# A minibinder against a Bacteroidota cupin sheet

A lone tryptophan sits at one side of the binding site on this target, a cupin type-2 domain-containing protein from Bacteroidota. Beside it runs a largely hydrophobic face of β-strands, which a 66-residue minibinder covers with its second and third helices. All structures and binding outcomes here are predictions drawn from a modeled interface, not measurements.

Target sequence: MNMTKLIFLISICYIATSCNQNKKSKDINPNTSIDTIKDKVSLTTDSSNVEIDVVKVSPNNYKVLLENEYVRIVEYTLRPGEKDNLHNHPAKTEYVVSGGNIRVYPENGQPVDYNEVTGTVFWADKTTKHYVENIGNTTVKILLHEIKSVK

Starting binder: ISAEEVIKELRELIQRAARRGANPPLYRILVSLLEQAESGKFSPETLRAIFDSIVRFYDENRDRFQ

Folding the sequences together gives this model.
């Protein structure tokens, strides 16, 4: 059971719980909406027999800080106006070191805008192919803790 | 050793990381990973190795990622 939903249930005189995201997933709650985290690029199994390694395709934006047989930690940096190259991600936990506004361009479908909030930590499953543009005026920096044993 | 015992050990690892003055991101990262292990996302036994790697990384880099 999701702990966040328990909090909403306690304050129940309100209809937010009954909306349950059927209005496009509990976006009433900004910033930590699971739909925002689990958008289409993060949820689907891509054709996935091909990994497009972020470090190889966007070496100016991704720096490996640690790698062993269990985990790889990469530092992602995207300056205002920059775009990276088409890639996908393994499953990982992300830590937003410095936030900003990004636009994610899936290989198929419409782009989606996010406000990355400094200090947030979240899990994201393996993603489909996409690339990212920094549409804001701050440098975005994120640590990705890629977990090698997760399918 | 049972999955429950491994999970208990990982919770203790999280507590030790917090007591050593671990920054808030480290604690949240380890909690996030433990939740995935509990949901069946990946093997609890390999999770200890992952936890140790991440704790060591943030200990060695505490000046940069606070």
């Amino acid at each position: 059971m999701n702990m966040t939903k328990l909090i909403f249930l306690i304050s129940i005189c309100y209809i937010a719980t009954s909306c349950n995201q059927n209005k496009k997933s509990k976006d009433i709650n900004p910033n930590t909406s699971i739909d925002t985290i689990k958008d289409k690029v993060s949820l689907t199994t891509d054709s996935s027999n091909v990994e497009i390694d972020v470090v190889k395709v966007s070496p100016n934006n991704y720096k490996v800080l640690l790698e062993n047989e269990y985990v790889r930690i990469v530092e992602y940096t995207l300056r205002p106006g920059e775009k990276d190259n088409l890639h996908n991600h393994p499953a990982k936990t992300e830590y937003v070191v410095s936030g900003g506004n990004i636009r994610v361009y899936p290989e198929n479908g419409q782009p989606v805008d996010y406000n990355e909030v400094t200090g947030t930590v979240f899990w994201a499953d393996k993603t489909t192919k996409h690339y990212v543009e920094n549409i804001g005026n701050t440098t975005v920096k994120i640590l990705l803790h890629e977990i090698k044993s997760v399918k | 050793i049972s999955a429950e015992e491994v999970i208990k050990e990982l919770r203790e690892l999280i507590q030790r990381a917090a007591r050593r003055g671990a920054n808030p991101p480290l604690y949240r990262i380890l909690v996030s990973l433990l939740e995935q292990a509990e949901s069946g996302k990946f093997s609890p036994e390999t999770l200890r190795a992952i936890f140790d790697s991440i704790v060591r990384f943030y200990d060695e880099n505490r000046d940069r990622f606070q």

At the start, binder L33, Q36 and K41 surround that tryptophan, W123. Binder I29 and Y58 meet target H145 in the middle of the sheet, while binder F42 and I50 cover target I147. Each round makes substitutions in the running best and is judged against it.

## The sheet face and its borders

Round 1 combines I29A and F65H, and the design is predicted to bind far worse. Alanine only grazes target T93, V121 and H145, which isoleucine covered, and histidine gives up phenylalanine's contacts with target Y95 and L143. The pose shifts. Lost hydrophobic contact at either position could be responsible.

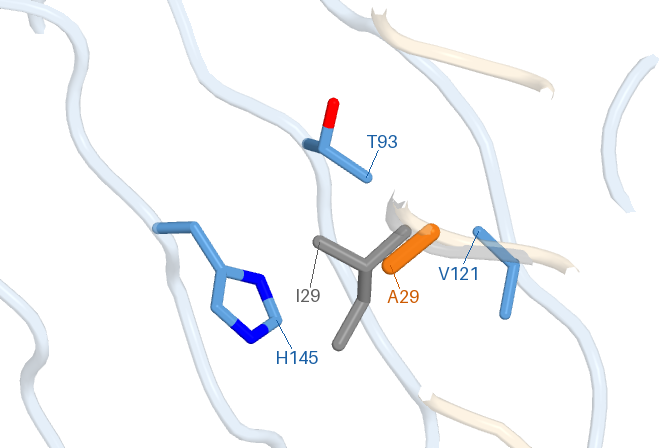
I29A near target T93, V121 and H145, with the old side chain overlaid in gray, the new one orange and target residues blue. Throughout, dashed lines are the polar contacts of just the one model drawn; the text counts only contacts that most of the models share.

Round 2 makes F65Y, and the predicted effect is positive. The ring keeps target L143, trades target Y95 for L65 and V97, and gains a hydrogen bond to target E75. Tyrosine probably suits this spot because a carboxylate borders the hydrophobic patch. This becomes the running best.

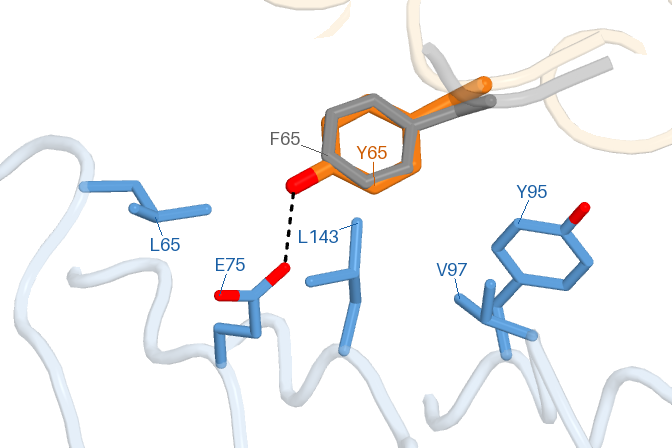
F65Y among target L65, E75, Y95, V97 and L143.

Round 3 pairs I50F with Y58H, which is predicted to weaken binding. Binder F50 retains target I147 but moves from V71 to Y70. Binder H58 still hydrogen-bonds to target H145 yet no longer reaches L143. The polar bond may not replace tyrosine's reach, though the bulk at position 50 could also matter.

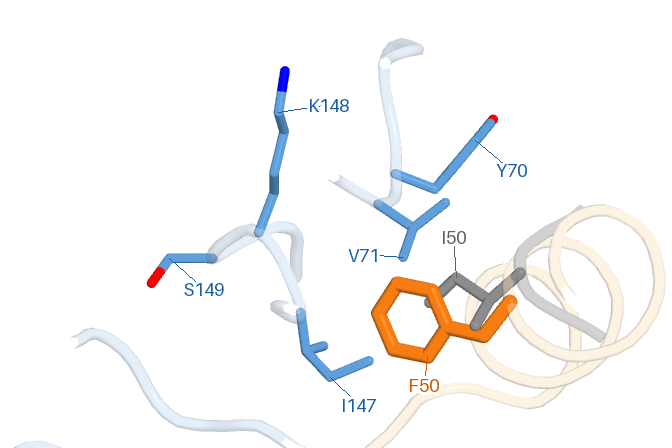
I50F beside target Y70, V71 and I147.

Round 4 tries S32V, and predicted binding is about unchanged. A hydrogen bond to target T93 gives way to nonpolar contact with T93 and W123, while binder I29 loses target T93 and Y95. The gains and losses appear to cancel, and serine stays.

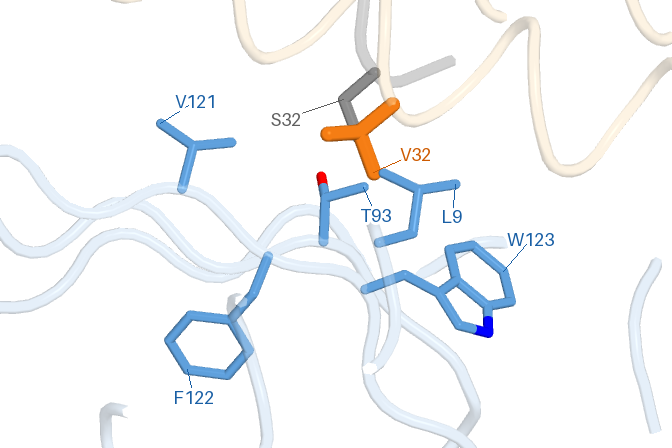
S32V near target T93, V121, F122 and W123.

Round 5 brings R28Q, Q36I, I50G and Y58F, with a strongly negative predicted effect. Binder Q28 and F58 lose hydrogen bonds to the target's G119 backbone and H145, respectively, while binder I36 still meets target W123. Glycine removes the side chain that covered target V71 and I147 and may loosen helix 3. The binder shifts, and no single cause can be separated.

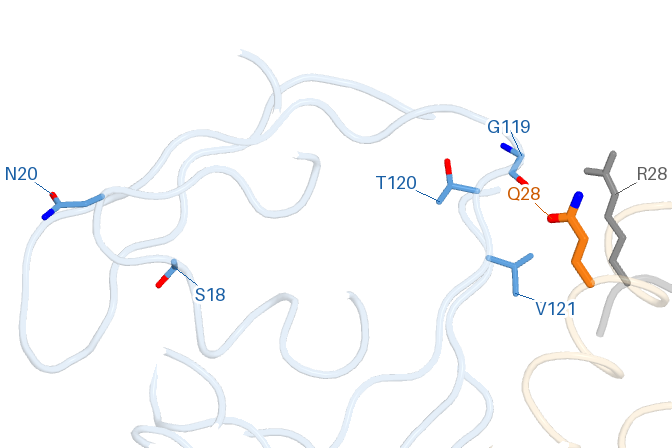
R28Q beside target G119, T120 and V121.

Round 6 introduces L33A, E45D, Y65L and Q66M, and the variant is predicted to bind worse. Binder A33 loses target W123 and scarcely reaches I147. Leucine at binder position 65 keeps only target L143, forfeiting the E75 hydrogen bond. Binder positions 45 and 66 have no firm contact before or after, so the other substitutions seem likelier causes.

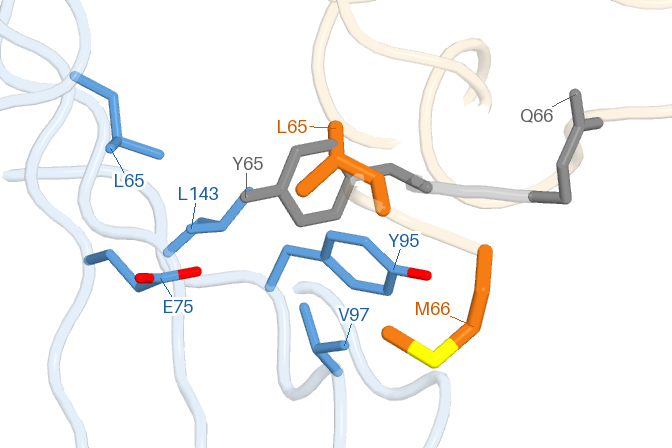
Y65L and Q66M near target E75, Y95, V97 and L143.

In round 7, A49Y, S53T, Y58N and Y65H are predicted to weaken binding greatly. Binder Y49 stays against target Y70, and binder T53 keeps the hydrogen bond to target N68 while adding V71. Binder N58, however, lets go of target L143 and H145, and binder H65 merely brushes L143. Losing these tyrosines plausibly uncovers the hydrophobic center.

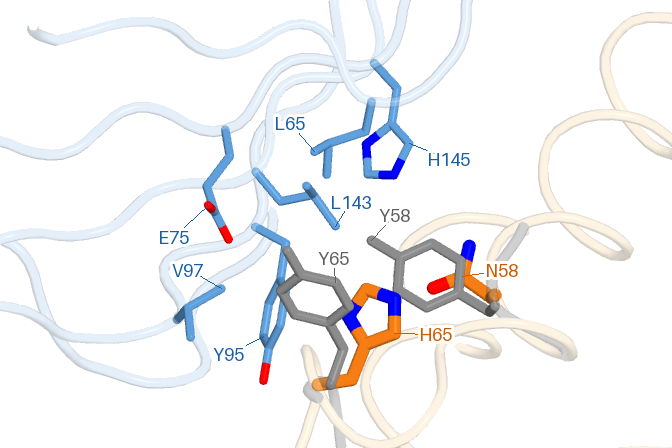
Y65H and Y58N facing target E75, V97, L143 and H145.

Round 8 makes I29Y, S53N, F57L and R64D, and the predicted effect is strongly negative. The complex cannot be modeled reliably, so the new contacts are unknown. Tyrosine may crowd the space isoleucine filled between target T93, Y95, V121 and H145, and leucine may cover target L65, L66 and I73 less fully than phenylalanine. The replaced serine and arginine had bonded to target N68 and E75.

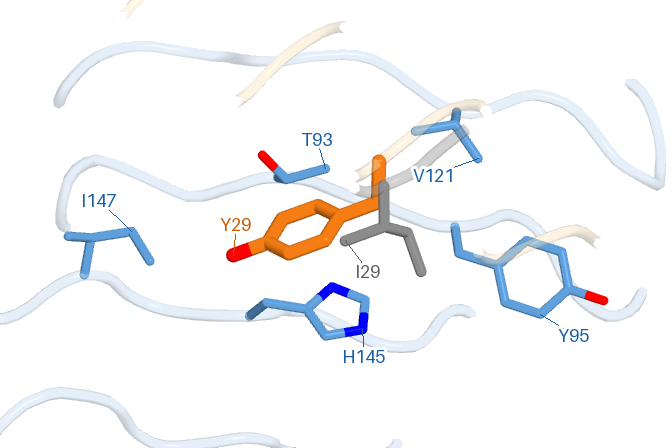
I29Y laid onto the earlier pose, near target T93, Y95, V121 and H145.

Round 9 combines F42M, Y58L, R64Y and Y65M, giving a design predicted to bind far worse. Again, no dependable placement emerges. The substitutions remove rings that lay against target I147, H145 and L143, along with the side chains that bonded to target E75, which may leave too little to anchor the binder.

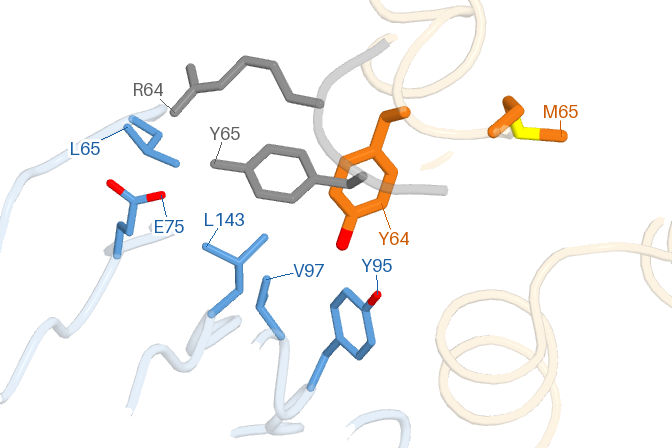
Y65M and R64Y laid onto the earlier pose, near target L65, E75, V97 and L143.

Round 10 tests I50R with Y65F, a pair predicted to weaken binding sharply. The binder's placement is uncertain. Because phenylalanine at position 65 simply restores the starting residue, suspicion falls on the arginine, which would push a long, charged side chain against hydrophobic target V71 and I147.

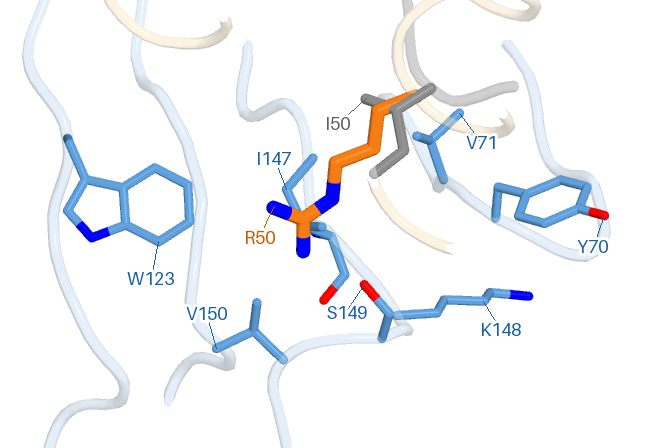
I50R laid onto the earlier pose, near target Y70, V71 and I147.

## The charged rims and the target's C-terminal tail

Round 11 makes R64L alone, with little change in predicted binding. The salt bridge to target E75 disappears and leucine finds no lasting partner, while binder F57 gains target L143. The bridge seems dispensable, perhaps because water competes for charges at the rim. The running best keeps arginine.

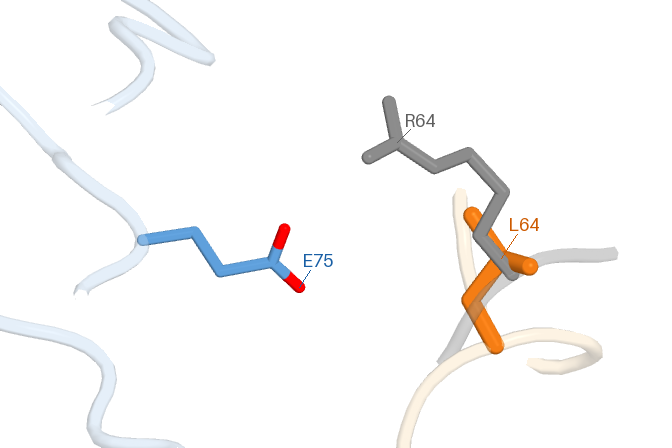
R64L beside target E75.

Round 12 pairs F42L with I54V, and the predicted effect is neutral. Binder L42 holds target V150 but loses I147, and binder V54 gives up a marginal contact with target H145. These smaller hydrophobic residues appear tolerated, but neither is carried forward.

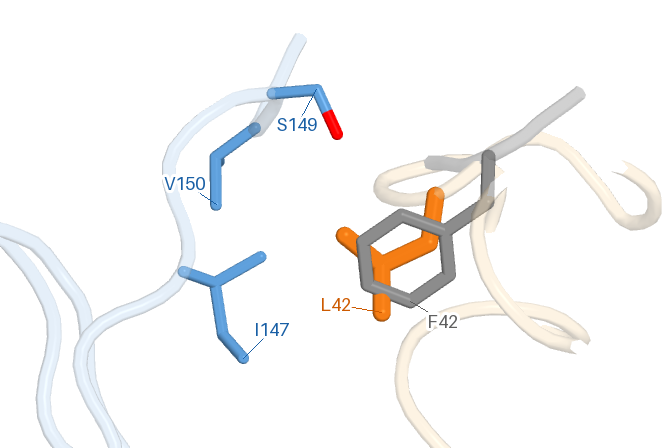
F42L near target I147, S149 and V150.

Round 13 brings K8R, S32V, K41R and I50V, together predicted to strengthen binding. Where lysine rested on target W123, binder R41 forms a salt bridge with target D125, lies against V150 and hydrogen-bonds to the K151 backbone. In the shifted pose, binder V32 covers target T93, V121 and W123, binder V50 trades target V71 for Y70, and binder E45 hydrogen-bonds to Y70. Binder R8 stays out of the interface.

Arginine's reach and multiple hydrogen-bond donors make K41R a plausible contributor, but it is never tested alone. All four substitutions enter the running best.

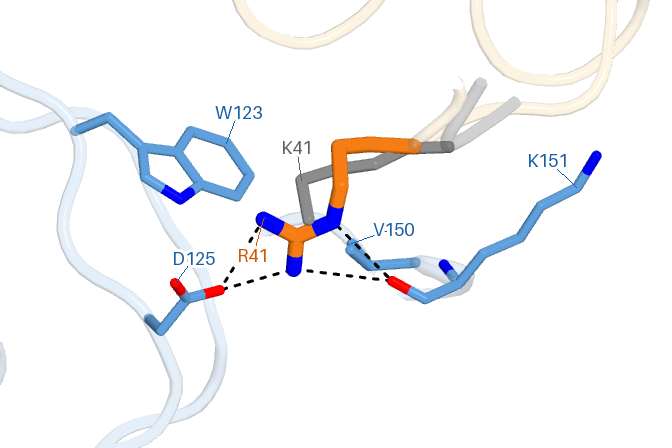
K41R among target W123, D125, V150 and K151.

Round 14 tries F42Y, and the design is predicted to bind worse. The ring keeps target W123 and I147 but loses V150, and binder R41 comes away from target V150 and K151 as the pose moves. Since leucine was tolerated earlier, the added hydroxyl may be what fits poorly beside the tail.

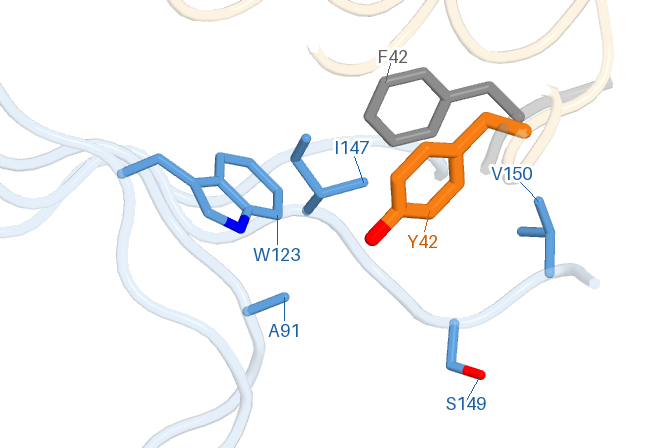
F42Y near target W123, I147 and V150.

Round 15 combines R28N and R41H, with a negative predicted effect. Binder N28 still touches target V121 but loses the hydrogen bond to the G119 backbone. Binder H41 hardly reaches target D125 and releases the tail. Either shorter side chain may fail to span a gap that arginine bridged.

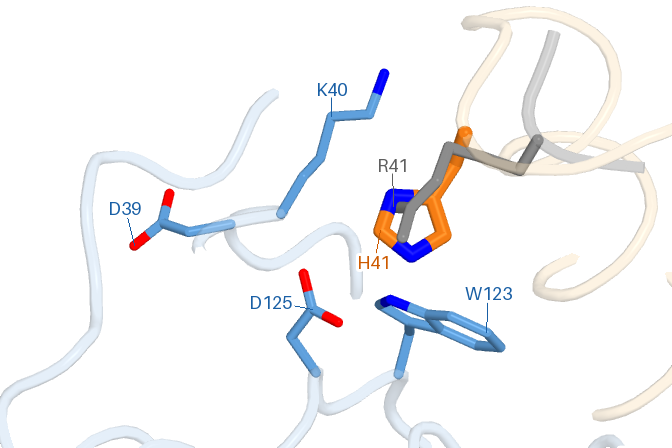
R41H near target W123 and D125.

Round 16 makes A22R and S43D, leaving predicted binding about level. Binder position 22 has no stable target partner either way. Aspartate turns a glancing contact with target K151 into a salt bridge, with no evident benefit, and neither substitution is kept.

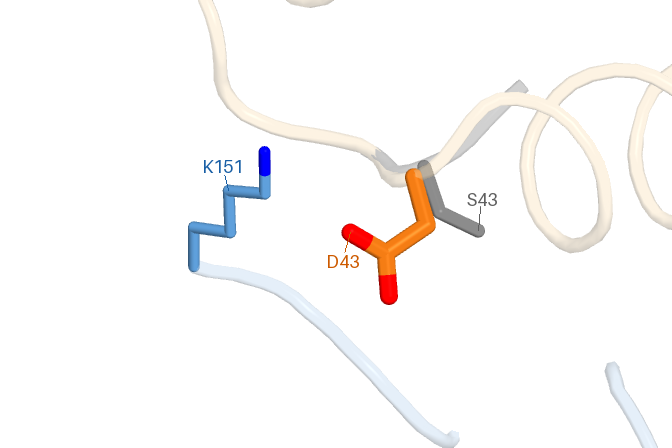
S43D beside target K151.

Round 17 takes S43D alone, and the predicted effect is again neutral. This time aspartate only skims target K151, as serine did, suggesting that the salt bridge is easily broken. The running best stands.

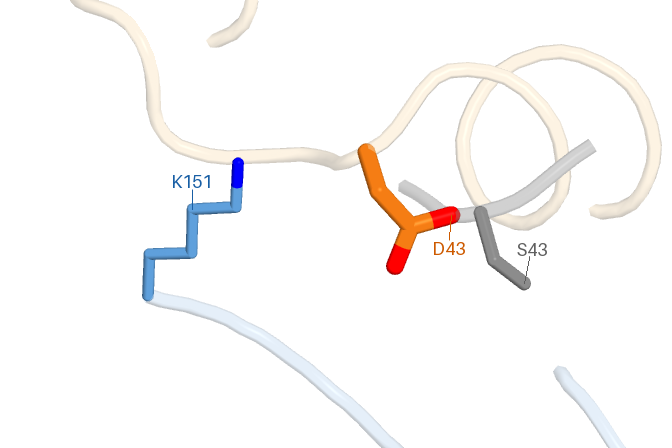
S43D as a single substitution, with target K151.

## The binder's helices and the center of the sheet

Round 18 introduces A3I and F51I, and the variant is predicted to bind better. Neither position engages the target before or after. The pose shifts, with binder V32 gaining target F122 and binder V50 leaving target Y70. The contacts do not clearly explain the gain, though the binder's helices may settle differently against each other. Both substitutions are carried forward.

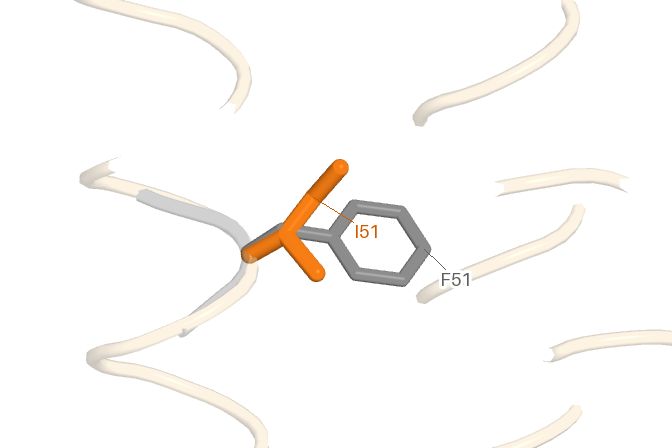
F51I, with no target residue near enough to draw.

Round 19 pairs Y58I with Y65F, which is predicted to weaken binding. Binder I58 loses target L143 and H145 altogether. Binder F65 keeps target Y95 and L143 but drops V97 and the hydrogen bond to E75. This agrees with the preference for tyrosine in round 2, although the cost cannot be divided between the positions.

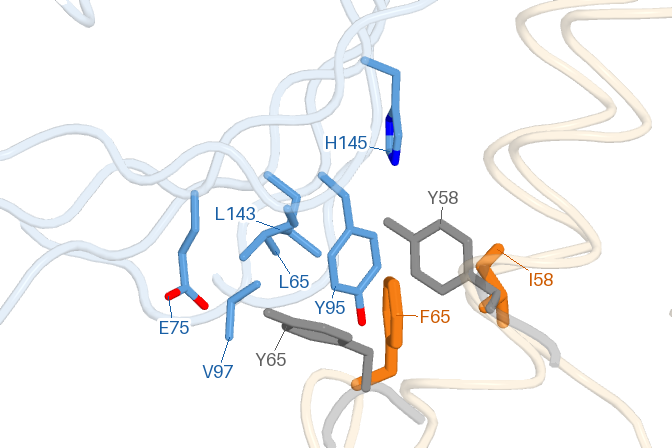
Y65F and Y58I facing target E75, Y95, V97, L143 and H145.

## The whole interface

The overall best is the round 18 design, carrying A3I, K8R, S32V, K41R, I50V, F51I and F65Y. It has a confidently modeled interface and is predicted to bind far better than the start.

Final binder: ISIEEVIRELRELIQRAARRGANPPLYRILVVLLEQAESGRFSPETLRAVIDSIVRFYDENRDRYQ

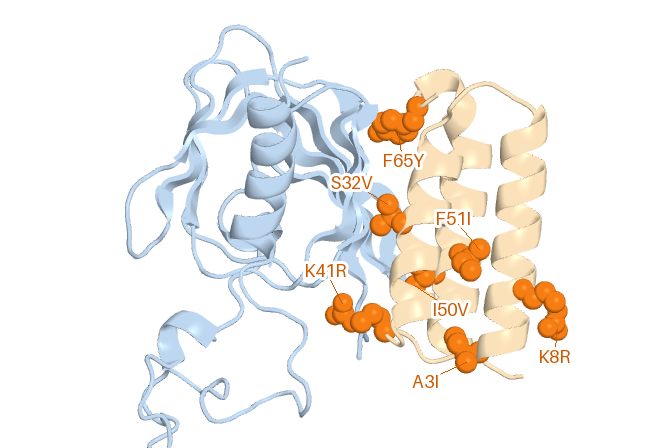
The final complex, with the target pale blue, the binder pale orange and side chains that differ from the start as orange spheres.

The predictions favor a binder that covers the hydrophobic sheet and hydrogen-bonds to the polar groups within it. The clearest case is tyrosine at binder position 65, which lies over target V97 and L143 while bonding to E75. Tyrosine at 58 serves similarly at target L143 and H145; every variant replacing it fares worse, though always with other substitutions present. Around these, the favored design sets binder I29 against target V121, binder F57 against target L65, L66 and I73, and valine or isoleucine at 50 against target I147.

Near target W123, the models accept serine or valine at binder position 32, and phenylalanine or leucine at 42. At the edges they favor designs with arginines at 28 and 41, long enough to reach the target's G119 backbone, D125 and tail. Salt bridges from binder positions 43 and 64 appear to add little, whereas positions outside the interface can matter.

The predictions argue against tyrosine at 42 and, less directly, against a charge at 50, very small side chains at 29, 33 or 50, and giving up either central tyrosine.